The target is a gamma carbonic anhydrase family protein. The binding site spans its loops, short strands and one face of a helix near the C terminus.

Target sequence: MIYSFEQNSPDTSKMAFIAPSASIIGKVYVGAYTSVWFNATVRGDFSSITIGDYSNIQDNCVIHVSKDLPVTIGSNVSVGHAAIVHSATIGNNCIIGMGSIILDGSSIGDNCIVAAGSVVPPGKTFPAGHMIMGTPAKATRKLTEQEIEHIQKNAHAYYDLAVRSKLEFSPID

Starting antibody Fv: VH: QVQLLQSGAELVRPGSSVKISCKASGYTFTLYYMHWVKQRPGQGLEWIGQIYPFHGITHYNGNFRDKATLTADKSSSTAYMHLSSLTSEDSAVYFCARFRFIGTEKTYWGQGTLVTVSA VL: DIQMTQSPASLSVSVGETVTITCRASENIRGNLIWYQQKQGKSPQLLVYAADELEDGVPSRFSGSGSGTQYSLKINSLQSEDFGSYYCQHITFASATFGAGTKLEIK

Modelled complex:
């Protein structure tokens, strides 16, 4: 369901797919060919949320903001099942592993993988091209070219699935 | 070593069009946005737009939406910019560039392509 | 789109002086600001990234600072090779906006 809040309505006009049980609220912009999956919550009330193109917000994710601390998620990003992104900045072509927690003021560079179950501390900045894992998360190594290509292919696979999912349901718009 | 090699200078007439190329080497072309920048003589840098070669998705500066068309050929690792309906205002050096978005990655510029629109 | 307002537009100064160039963003950009130097007829060269990180090989007389919407590039003890144009830049997933530039002329 899509909700306005305090005169702010989500801009979802370019999305490939929104699951019926997803909730998108308030100051939210979502780019072209991006998908939001079942029971995900994207709530832009205290600040804004911007998500780029060809990204996917998987089942049961929570994307939320603190006052004056927006979320920016780039293009070609896969936010894995049940991940939490709270007032953080995520670059292009990233995987945010399932069940991970990305905290306020943190920054994930382009072409990164955050391993499943990791906790990214508040204010922590990670350079591009790294595997990020642990509780608290650390950059453990550089990614190979094949791993970076895998991120890209994963996002494309979710785009293909989103298009098929839209065709299997009645059009939302 | 990353290189962005642009096509040579163009001398064209008003009302015509031009296509500039930017061949990338030394990195995986499909993983990064390619940007285009205009600079008229004695003037500042003006961002034209970007393309993500993997999908072909583009974003444009609104001032260029009806002027520039960006494309990319993945098999040759080459980005293209097509400029239409040329006027004297389009006489400039045009750069391709790979900018960093987040993190500590390096920025790379092409050498620039001079386009002269002459009556 | 985020607007970048750069000032001053031009500056005429002597060797040895200290120069400050400013860039204001229309919204909070969280330190995602880059400074370039461009000499006549050349491609821009990166000086500072992430608002205050000096690129390798850039002289220590250059420094960047700022946060939120307000950023500055400072050149201490100006040298003759520092003349040229300077630009700030902010990049998003959908744009790469430049300031209008500052032309630095040596008296």
């Amino acid at each position: 369901m899509i909700y306005s809040f305090e005169q702010n309505s989500p801009d979802t006009s370019k999305m490939a797919f929104i699951a019926p049980s997803a909730s998108i609220i308030g100051k939210v912009y979502v780019g072209a060919y991006t998908s939001v999956w079942f029971n995900a919550t994207v709530r832009g009330d205290f600040s804004s949320i911007t998500i780029g193109d060809y990204s996917n917000i998987q089942d049961n994710c929570v994307i939320h903001v603190s006052k004056d601390l927006p979320v920016t998620i780039g293009s070609n990003v896969s936010v894995g099942h049940a991940a939490i992104v709270h007032s953080a900045t995520i670059g292009n072509n990233c995987i945010i592993g399932m069940g991970s927690i990305i905290l306020d003021g943190s920054s994930i560079g382009d072409n990164c993988i955050v391993a499943a179950g990791s906790v990214v501390p508040p204010g922590k900045t990670f350079p591009a091209g790294h595997m990020i894992m642990g509780t608290p998360a650390k950059a453990t190594r550089k990614l190979t070219e094949q791993e970076i290509e895998h991120i890209q292919k994963n996002a494309h696979a979710y785009y293909d699935l989103a298009v098929r999912s839209k065709l299997e349901f009645s059009p939302i718009d | 070593q990353v290189q962005l090699l642009q096509s040579g200078a163009e001398l064209v007439r008003p009302g015509s069009s031009v296509k500039i190329s930017c061949k990338a080497s030394g990195y995986t072309f499909t993983l990064y946005y390619m940007h285009w920048v205009k600079q008229r003589p004695g003037q500042g840098l003006e961002w034209i737009g970007q393309i993500y070669p993997f999908h072909g998705i583009t974003h444009y500066n609104g001032n260029f939406r009806d002027k520039a068309t960006l494309t990319a050929d993945k098999s040759s690792s080459t980005a293209y910019m097509h400029l239409s309906s040329l006027t004297s205002e389009d006489s400039a050096v045009y750069f391709c560039a790979r900018f960093r978005f987040i993190g500590t990655e390096k920025t790379y510029w092409g050498q620039g392509t001079l386009v002269t629109v002459s009556a | 789109d985020i607007q970048m307002t750069q000032s001053p537009a031009s500056l005429s100064v002597s060797v040895g002086e200290t120069v400050t160039i400013t860039c204001r963003a229309s919204e909070n950009i969280r330190g995602n600001l880059i400074w370039y130097q461009q000499k006549q007829g050349k491609s821009p060269q990166l000086l500072v990234y992430a608002a205050d990180e000096l690129e390798d090989g850039v002289p220590s007389r250059f420094s960047g600072s700022g946060s939120g919407t307000q950023y500055s590039l400072k050149i201490n003890s100006l040298q003759s090779e520092d003349f040229g144009s300077y630009y700030c830049q902010h990049i998003t997933f959908a744009s790469a906006t430049f300031g209008a530039g500052t032309k630095l002329e040596i008296k």

Numbering is sequential along each chain. Binder residues are marked VH or VL, and all others belong to the target. The structures and binding effects described here are computed predictions rather than measurements.

Initially, VH CDR-H1 meets the helix at E145, I148 and Q152, while CDR-H2 spans Q152, Y33, D53, Y54 and N76. CDR-H3 lies against loops around G91, G109 and A128, and VL reaches T50, G52 and P70. Each mutant is made from and compared with the best design so far, called the incumbent.

## Mutant 1

VH F54Y with VH I102V is predicted to be strongly advantageous. In CDR-H2, tyrosine retains phenylalanine's packing on Q152 and also reaches H156. In CDR-H3, valine keeps isoleucine's contacts with T89, G91 and G109 and adds a backbone-to-backbone hydrogen bond with D110, perhaps because a shorter side chain lets the main chains approach. Either mutation could account for the gain, and both are carried forward.

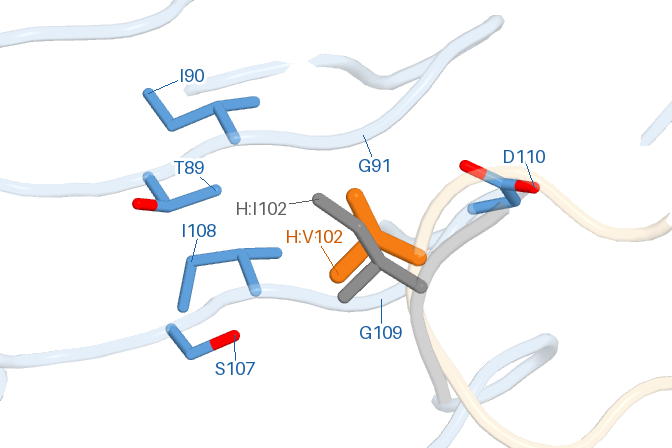
VH I102V near target T89, G91, G109 and D110, with the old side chain gray, the new one orange and target residues blue. Dashes in these pictures mark polar contacts in a single prediction; the description keeps to bonds found in a majority of the models.

## Mutant 2

For VH R100E with VL R30N, the predicted effect is large and positive. VH R100 has no stable target contact, whereas glutamate lies against D110 and A128. Charge does not explain this, since D110 is also acidic. In CDR-L1, VL R30 hydrogen-bonds to the backbone of P70 and S87, and the shorter asparagine bonds to that of G105 instead. VH H55 also regains a bond to N76 lost in mutant 1. This mutant becomes the incumbent.

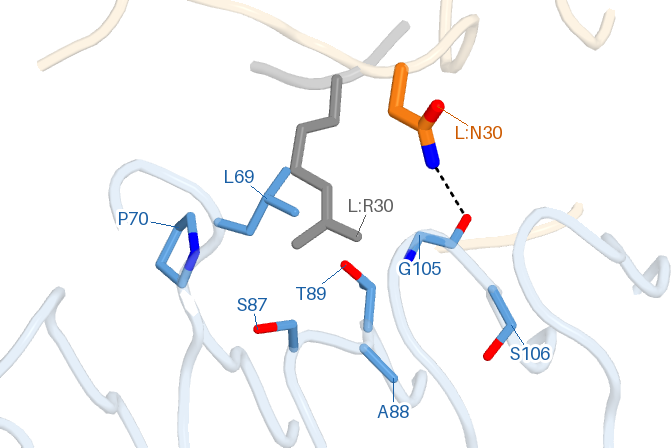
VL R30N near target P70, S87 and G105.

## Mutant 3

Combining VH T30D and VH Y32T in CDR-H1 is predicted to be severely damaging. The backbone hydrogen bond from VH T30 to Q152 disappears, as does the light contact of VH Y32 with N111, E145 and I148. Neither replacement engages the target steadily, and VH T28 loses a bond to E145. The tyrosine may support the loop's shape, or aspartate may be unwelcome near the helix's glutamates.

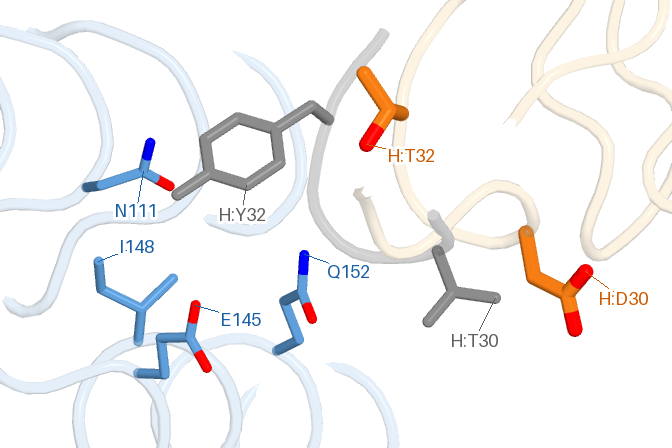
VH Y32T and VH T30D near target N111, E145, I148 and Q152.

## Mutant 4

VH Y54N with VH V102H has a strongly negative predicted effect. Asparagine hydrogen-bonds to Q152 but no longer reaches H156. Histidine bonds to S107 and pairs its backbone with A128, giving up valine's contact with G91 and its bonds to D110. VH G103 loses its own backbone bond to A128, suggesting that the bulkier residue pushes CDR-H3 out of register.

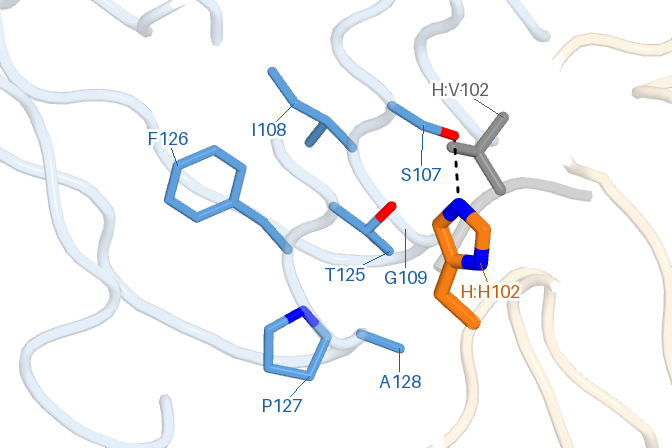
VH V102H near target S107, G109, T125 and A128, with the old binder superimposed on the new pose.

## Mutant 5

VH V102K paired with VL N30S is predicted to be damaging. Lysine lies against G109 and P127, and its backbone bonds to A128 instead of D110. VH F101 takes over the pairing with D110 but leaves T72 and N92, so the loop again appears to slip. Serine at VL 30 loses asparagine's bond to G105 and finds no lasting substitute.

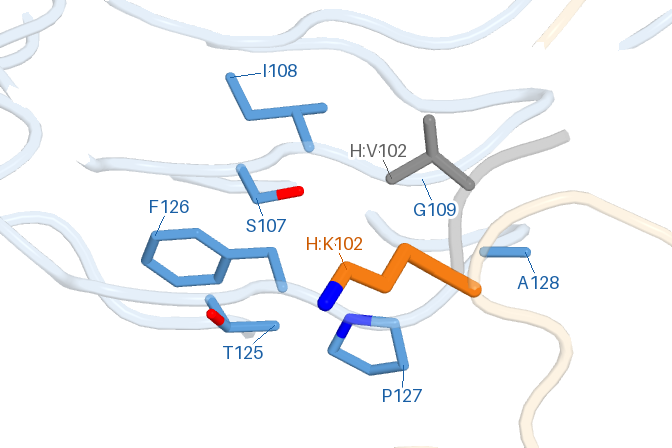
VH V102K near target G109, P127 and A128.

## Mutant 6

The predicted effect of VH Y54L with VL F93H is negative. Leucine preserves the packing on Q152 but not on H156. In CDR-L3, histidine keeps phenylalanine's contacts with T50, G52 and G74 and drops T72. Glycines leave the target backbone exposed here, and a smaller, more polar ring may cover it less well.

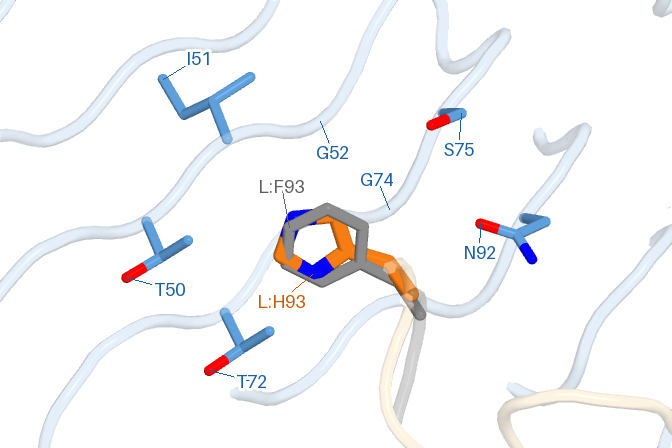
VL F93H near target T50, G52, T72 and G74.

## Mutant 7

VH I57M together with VL F93W is predicted to be advantageous. In CDR-H2, the flexible methionine keeps isoleucine's packing on target Y33 and Y54 and extends to D53. Tryptophan covers T50, G52 and G74, plausibly setting its broad ring against the exposed backbone. Like histidine, it loses T72, so that contact seems dispensable. Both mutations enter the incumbent, with their separate contributions unresolved.

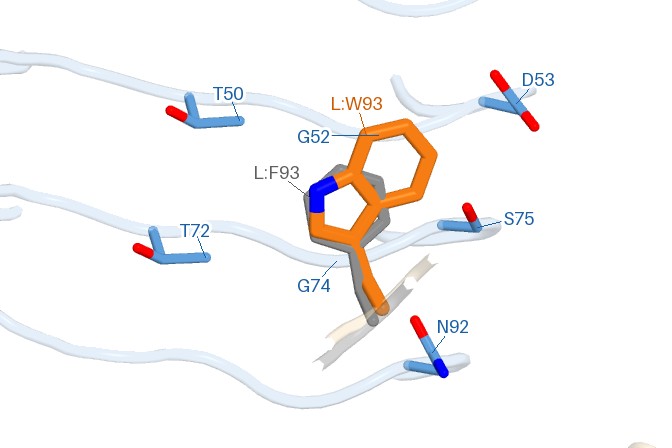
VL F93W near target T50, G52, T72 and G74.

## Mutant 8

For VH Y54E with VH G103L, the predicted effect is strongly negative. Glutamate touches Q152 without reaching H156 and brings a negative charge toward a helix that already carries E149. In CDR-H3, leucine rests on S107, T125 and P127, but glycine's backbone bond to A128 is lost, along with the backbone pairing of VH V102 with D110. The added side chain probably obstructs the close approach these bonds require.

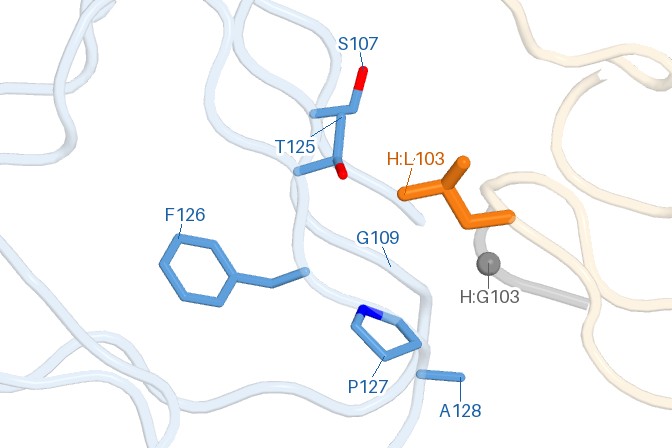
VH G103L near target S107, T125, P127 and A128.

## Mutant 9

VH G103L, now with VL N30S, is predicted to be damaging. Leucine again trades the A128 bond for packing, here on G109, T125 and P127. VL N30 only grazes G105 in the current incumbent, so serine's lack of contact removes little. This points tentatively to leucine as the main cost, and the milder loss suggests that VH Y54E added to the damage in mutant 8.

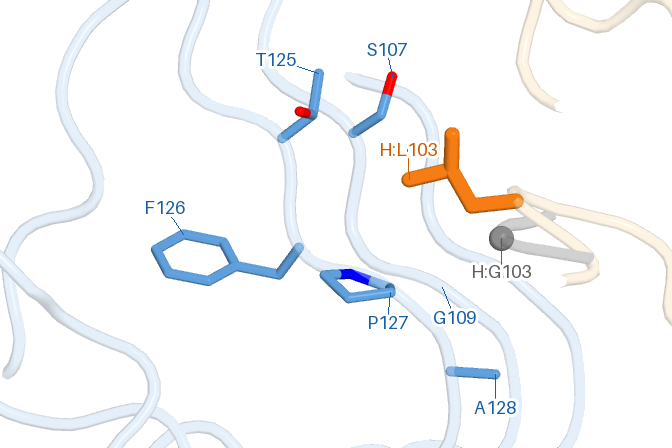
VH G103L near target G109, T125, P127 and A128.

## Mutant 10

A large negative effect is predicted for VH H55M with VH G103W. In CDR-H2, methionine keeps histidine's packing on target Y54 and adds H156, but loses the hydrogen bond to N76. Tryptophan lies across T125, P127 and A128 without glycine's backbone bond, while VH E105 leaves P127. Extra nonpolar surface does not appear to compensate for the lost bonds.

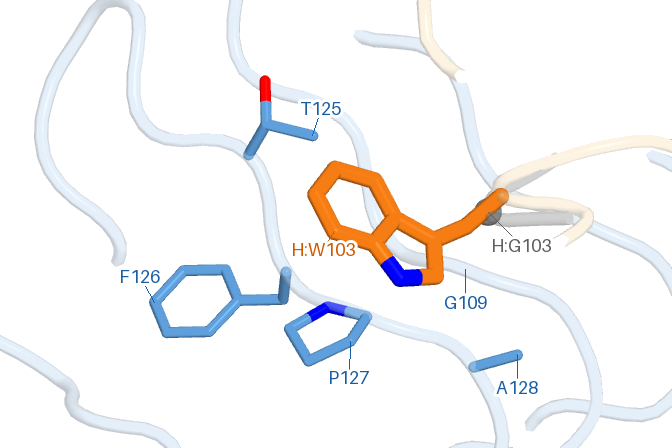
VH G103W near target T125, P127 and A128.

## Mutant 11

VH L31Y with VH Y52I is predicted to be highly damaging. VH L31 packs along the helix on E145, I148 and E149. Tyrosine shifts away from E145 and forms hydrogen bonds to E149 and Q152, while VH T28 and VH T30 lose their backbone bonds to the helix. In CDR-H2, VH Y52 packs on N76 and hydrogen-bonds to Q152, whereas isoleucine, lacking both reach and a hydroxyl, merely brushes Q152.

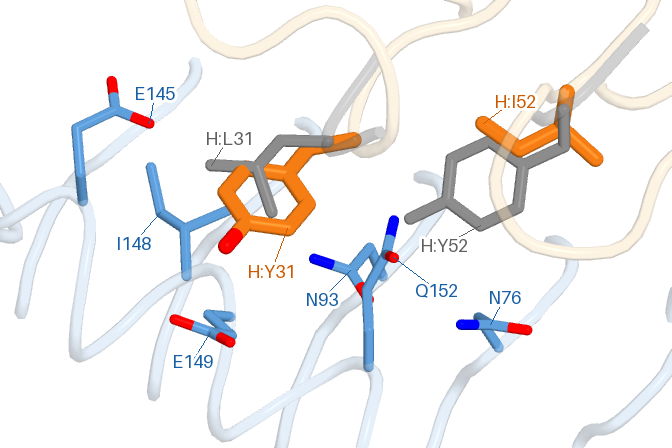
VH L31Y and VH Y52I near target N76, E145, I148, E149 and Q152.

## Mutant 12

With VH Y54T and VH G103S, the predicted effect is negative. Threonine packs on and hydrogen-bonds to Q152 but, like the other replacements for this tyrosine, misses H156. Serine touches P127 and bonds to the backbone of F126 in place of A128. Even a small side chain thus seems to disturb the arrangement that glycine allows.

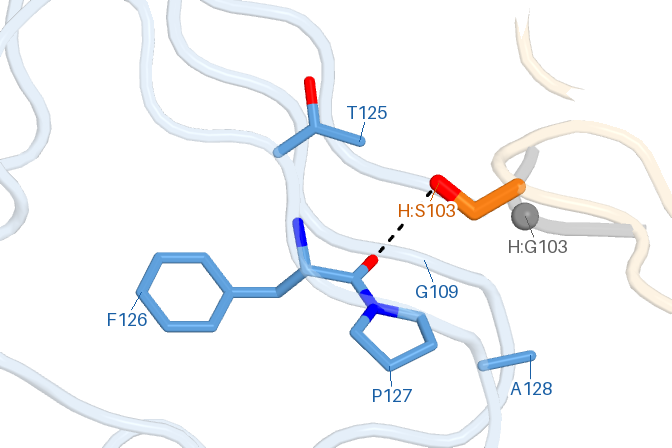
VH G103S near target F126, P127 and A128.

## Mutant 13

VH T28V with VH L31V is predicted to be tolerated, with no clear gain or loss. Valine at VH 28 exchanges threonine's hydrogen bonds to E145 for packing on E145 and E149. Valine at VH 31 keeps I148 and touches Q152 instead of the glutamates, and VH T30 loses its bond to Q152. Compact nonpolar residues can apparently substitute for these polar contacts. The incumbent is retained.

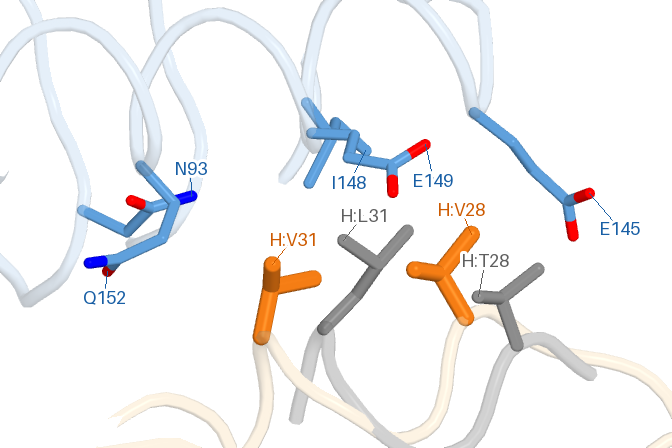
VH L31V and VH T28V near target E145, I148, E149 and Q152.

## Mutant 14

The pair VH L31Y and VH E105Q is predicted to be damaging. Tyrosine packs on I148, E149 and Q152 and bonds to the backbone of E145, while VH T28 loses its backbone bond to that residue. In CDR-H3, glutamine abandons glutamate's contact with P127, and the VH E100 contact with D110 and VH G103 bond to A128 also disappear. Both mutants containing VH L31Y fare worse, which hints that the ring is too bulky here.

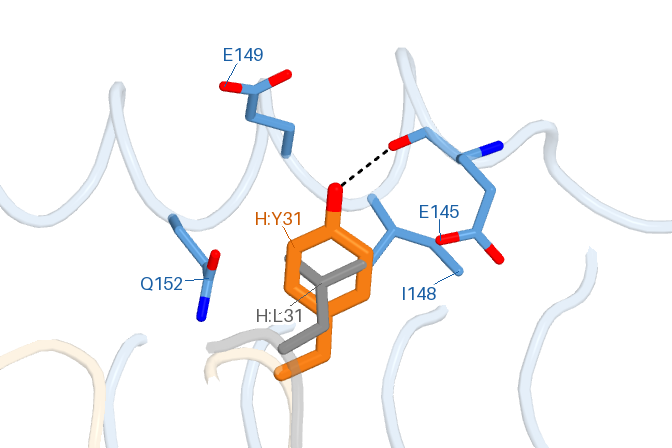
VH L31Y near target E145, I148, E149 and Q152.

## Mutant 15

For VH Y33H with VH H55N, the predicted effect is essentially neutral. In CDR-H1, histidine packs on N92 as tyrosine does. Asparagine at VH 55 stays against target Y54 but loses the bond to N76, so that bond alone is unlikely to explain the damage in mutant 10. Neither mutation is carried forward.

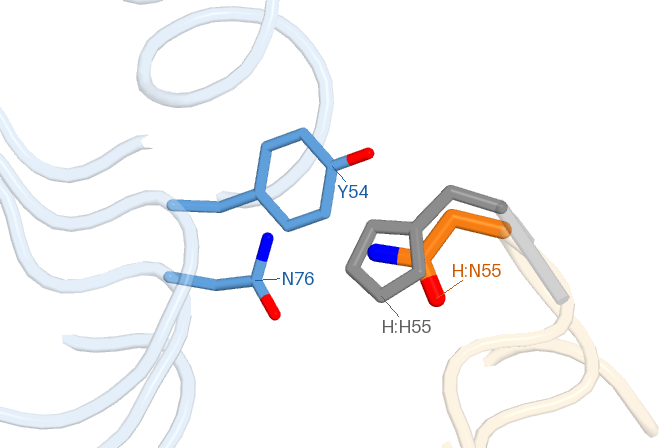
VH H55N near target Y54 and N76.

## Final design and target preferences

Mutant 7 is the best design overall and is predicted to bind far better than the starting Fv. It carries F54Y, I57M, R100E and I102V in VH, and R30N and F93W in VL.

Final sequence: VH: QVQLLQSGAELVRPGSSVKISCKASGYTFTLYYMHWVKQRPGQGLEWIGQIYPYHGMTHYNGNFRDKATLTADKSSSTAYMHLSSLTSEDSAVYFCARFEFVGTEKTYWGQGTLVTVSA VL: DIQMTQSPASLSVSVGETVTITCRASENINGNLIWYQQKQGKSPQLLVYAADELEDGVPSRFSGSGSGTQYSLKINSLQSEDFGSYYCQHITWASATFGAGTKLEIK

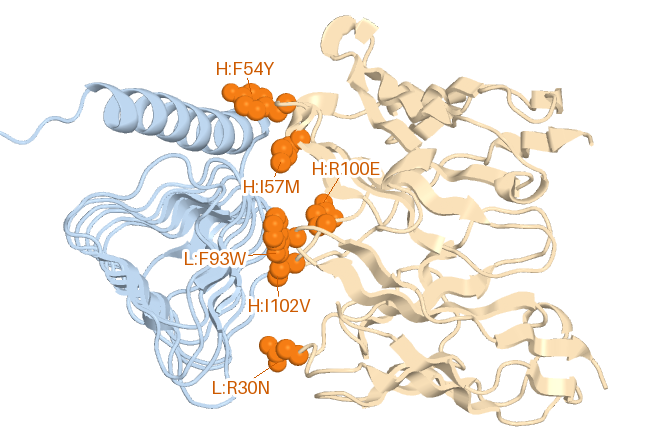
The whole final complex, with the target pale blue, the binder pale orange and side chains that differ from the start as orange spheres.

Because every mutant changes two residues, preferences at single positions remain inferences. The predictions favor a CDR-H3 whose backbone pairs with D110 and A128, with compact valine at VH 102 and glycine at VH 103. Alongside them, VH F101 covers T72, G74, G91 and N92, and glutamates occupy VH 100 and 105.

On the helix, they favor tyrosine at VH 54 to span Q152 and H156, tyrosine at VH 52 to hydrogen-bond to Q152, and leucine or valine at VH 31 against I148. Elsewhere, methionine at VH 57 suits target Y33, D53 and Y54, tryptophan at VL 93 suits the glycine-rich patch beside T50, and asparagine is preferred at VL 30. VH 28, 33 and 55 accept some similarly sized or smaller replacements.

The predictions argue against histidine or lysine at VH 102, any of the side chains tried at VH 103, nonaromatic residues at VH 54, tyrosine at VH 31, and the combination of VH T30D and Y32T. New side-chain contacts appear to be a poor exchange when they displace the backbone pairing of CDR-H3.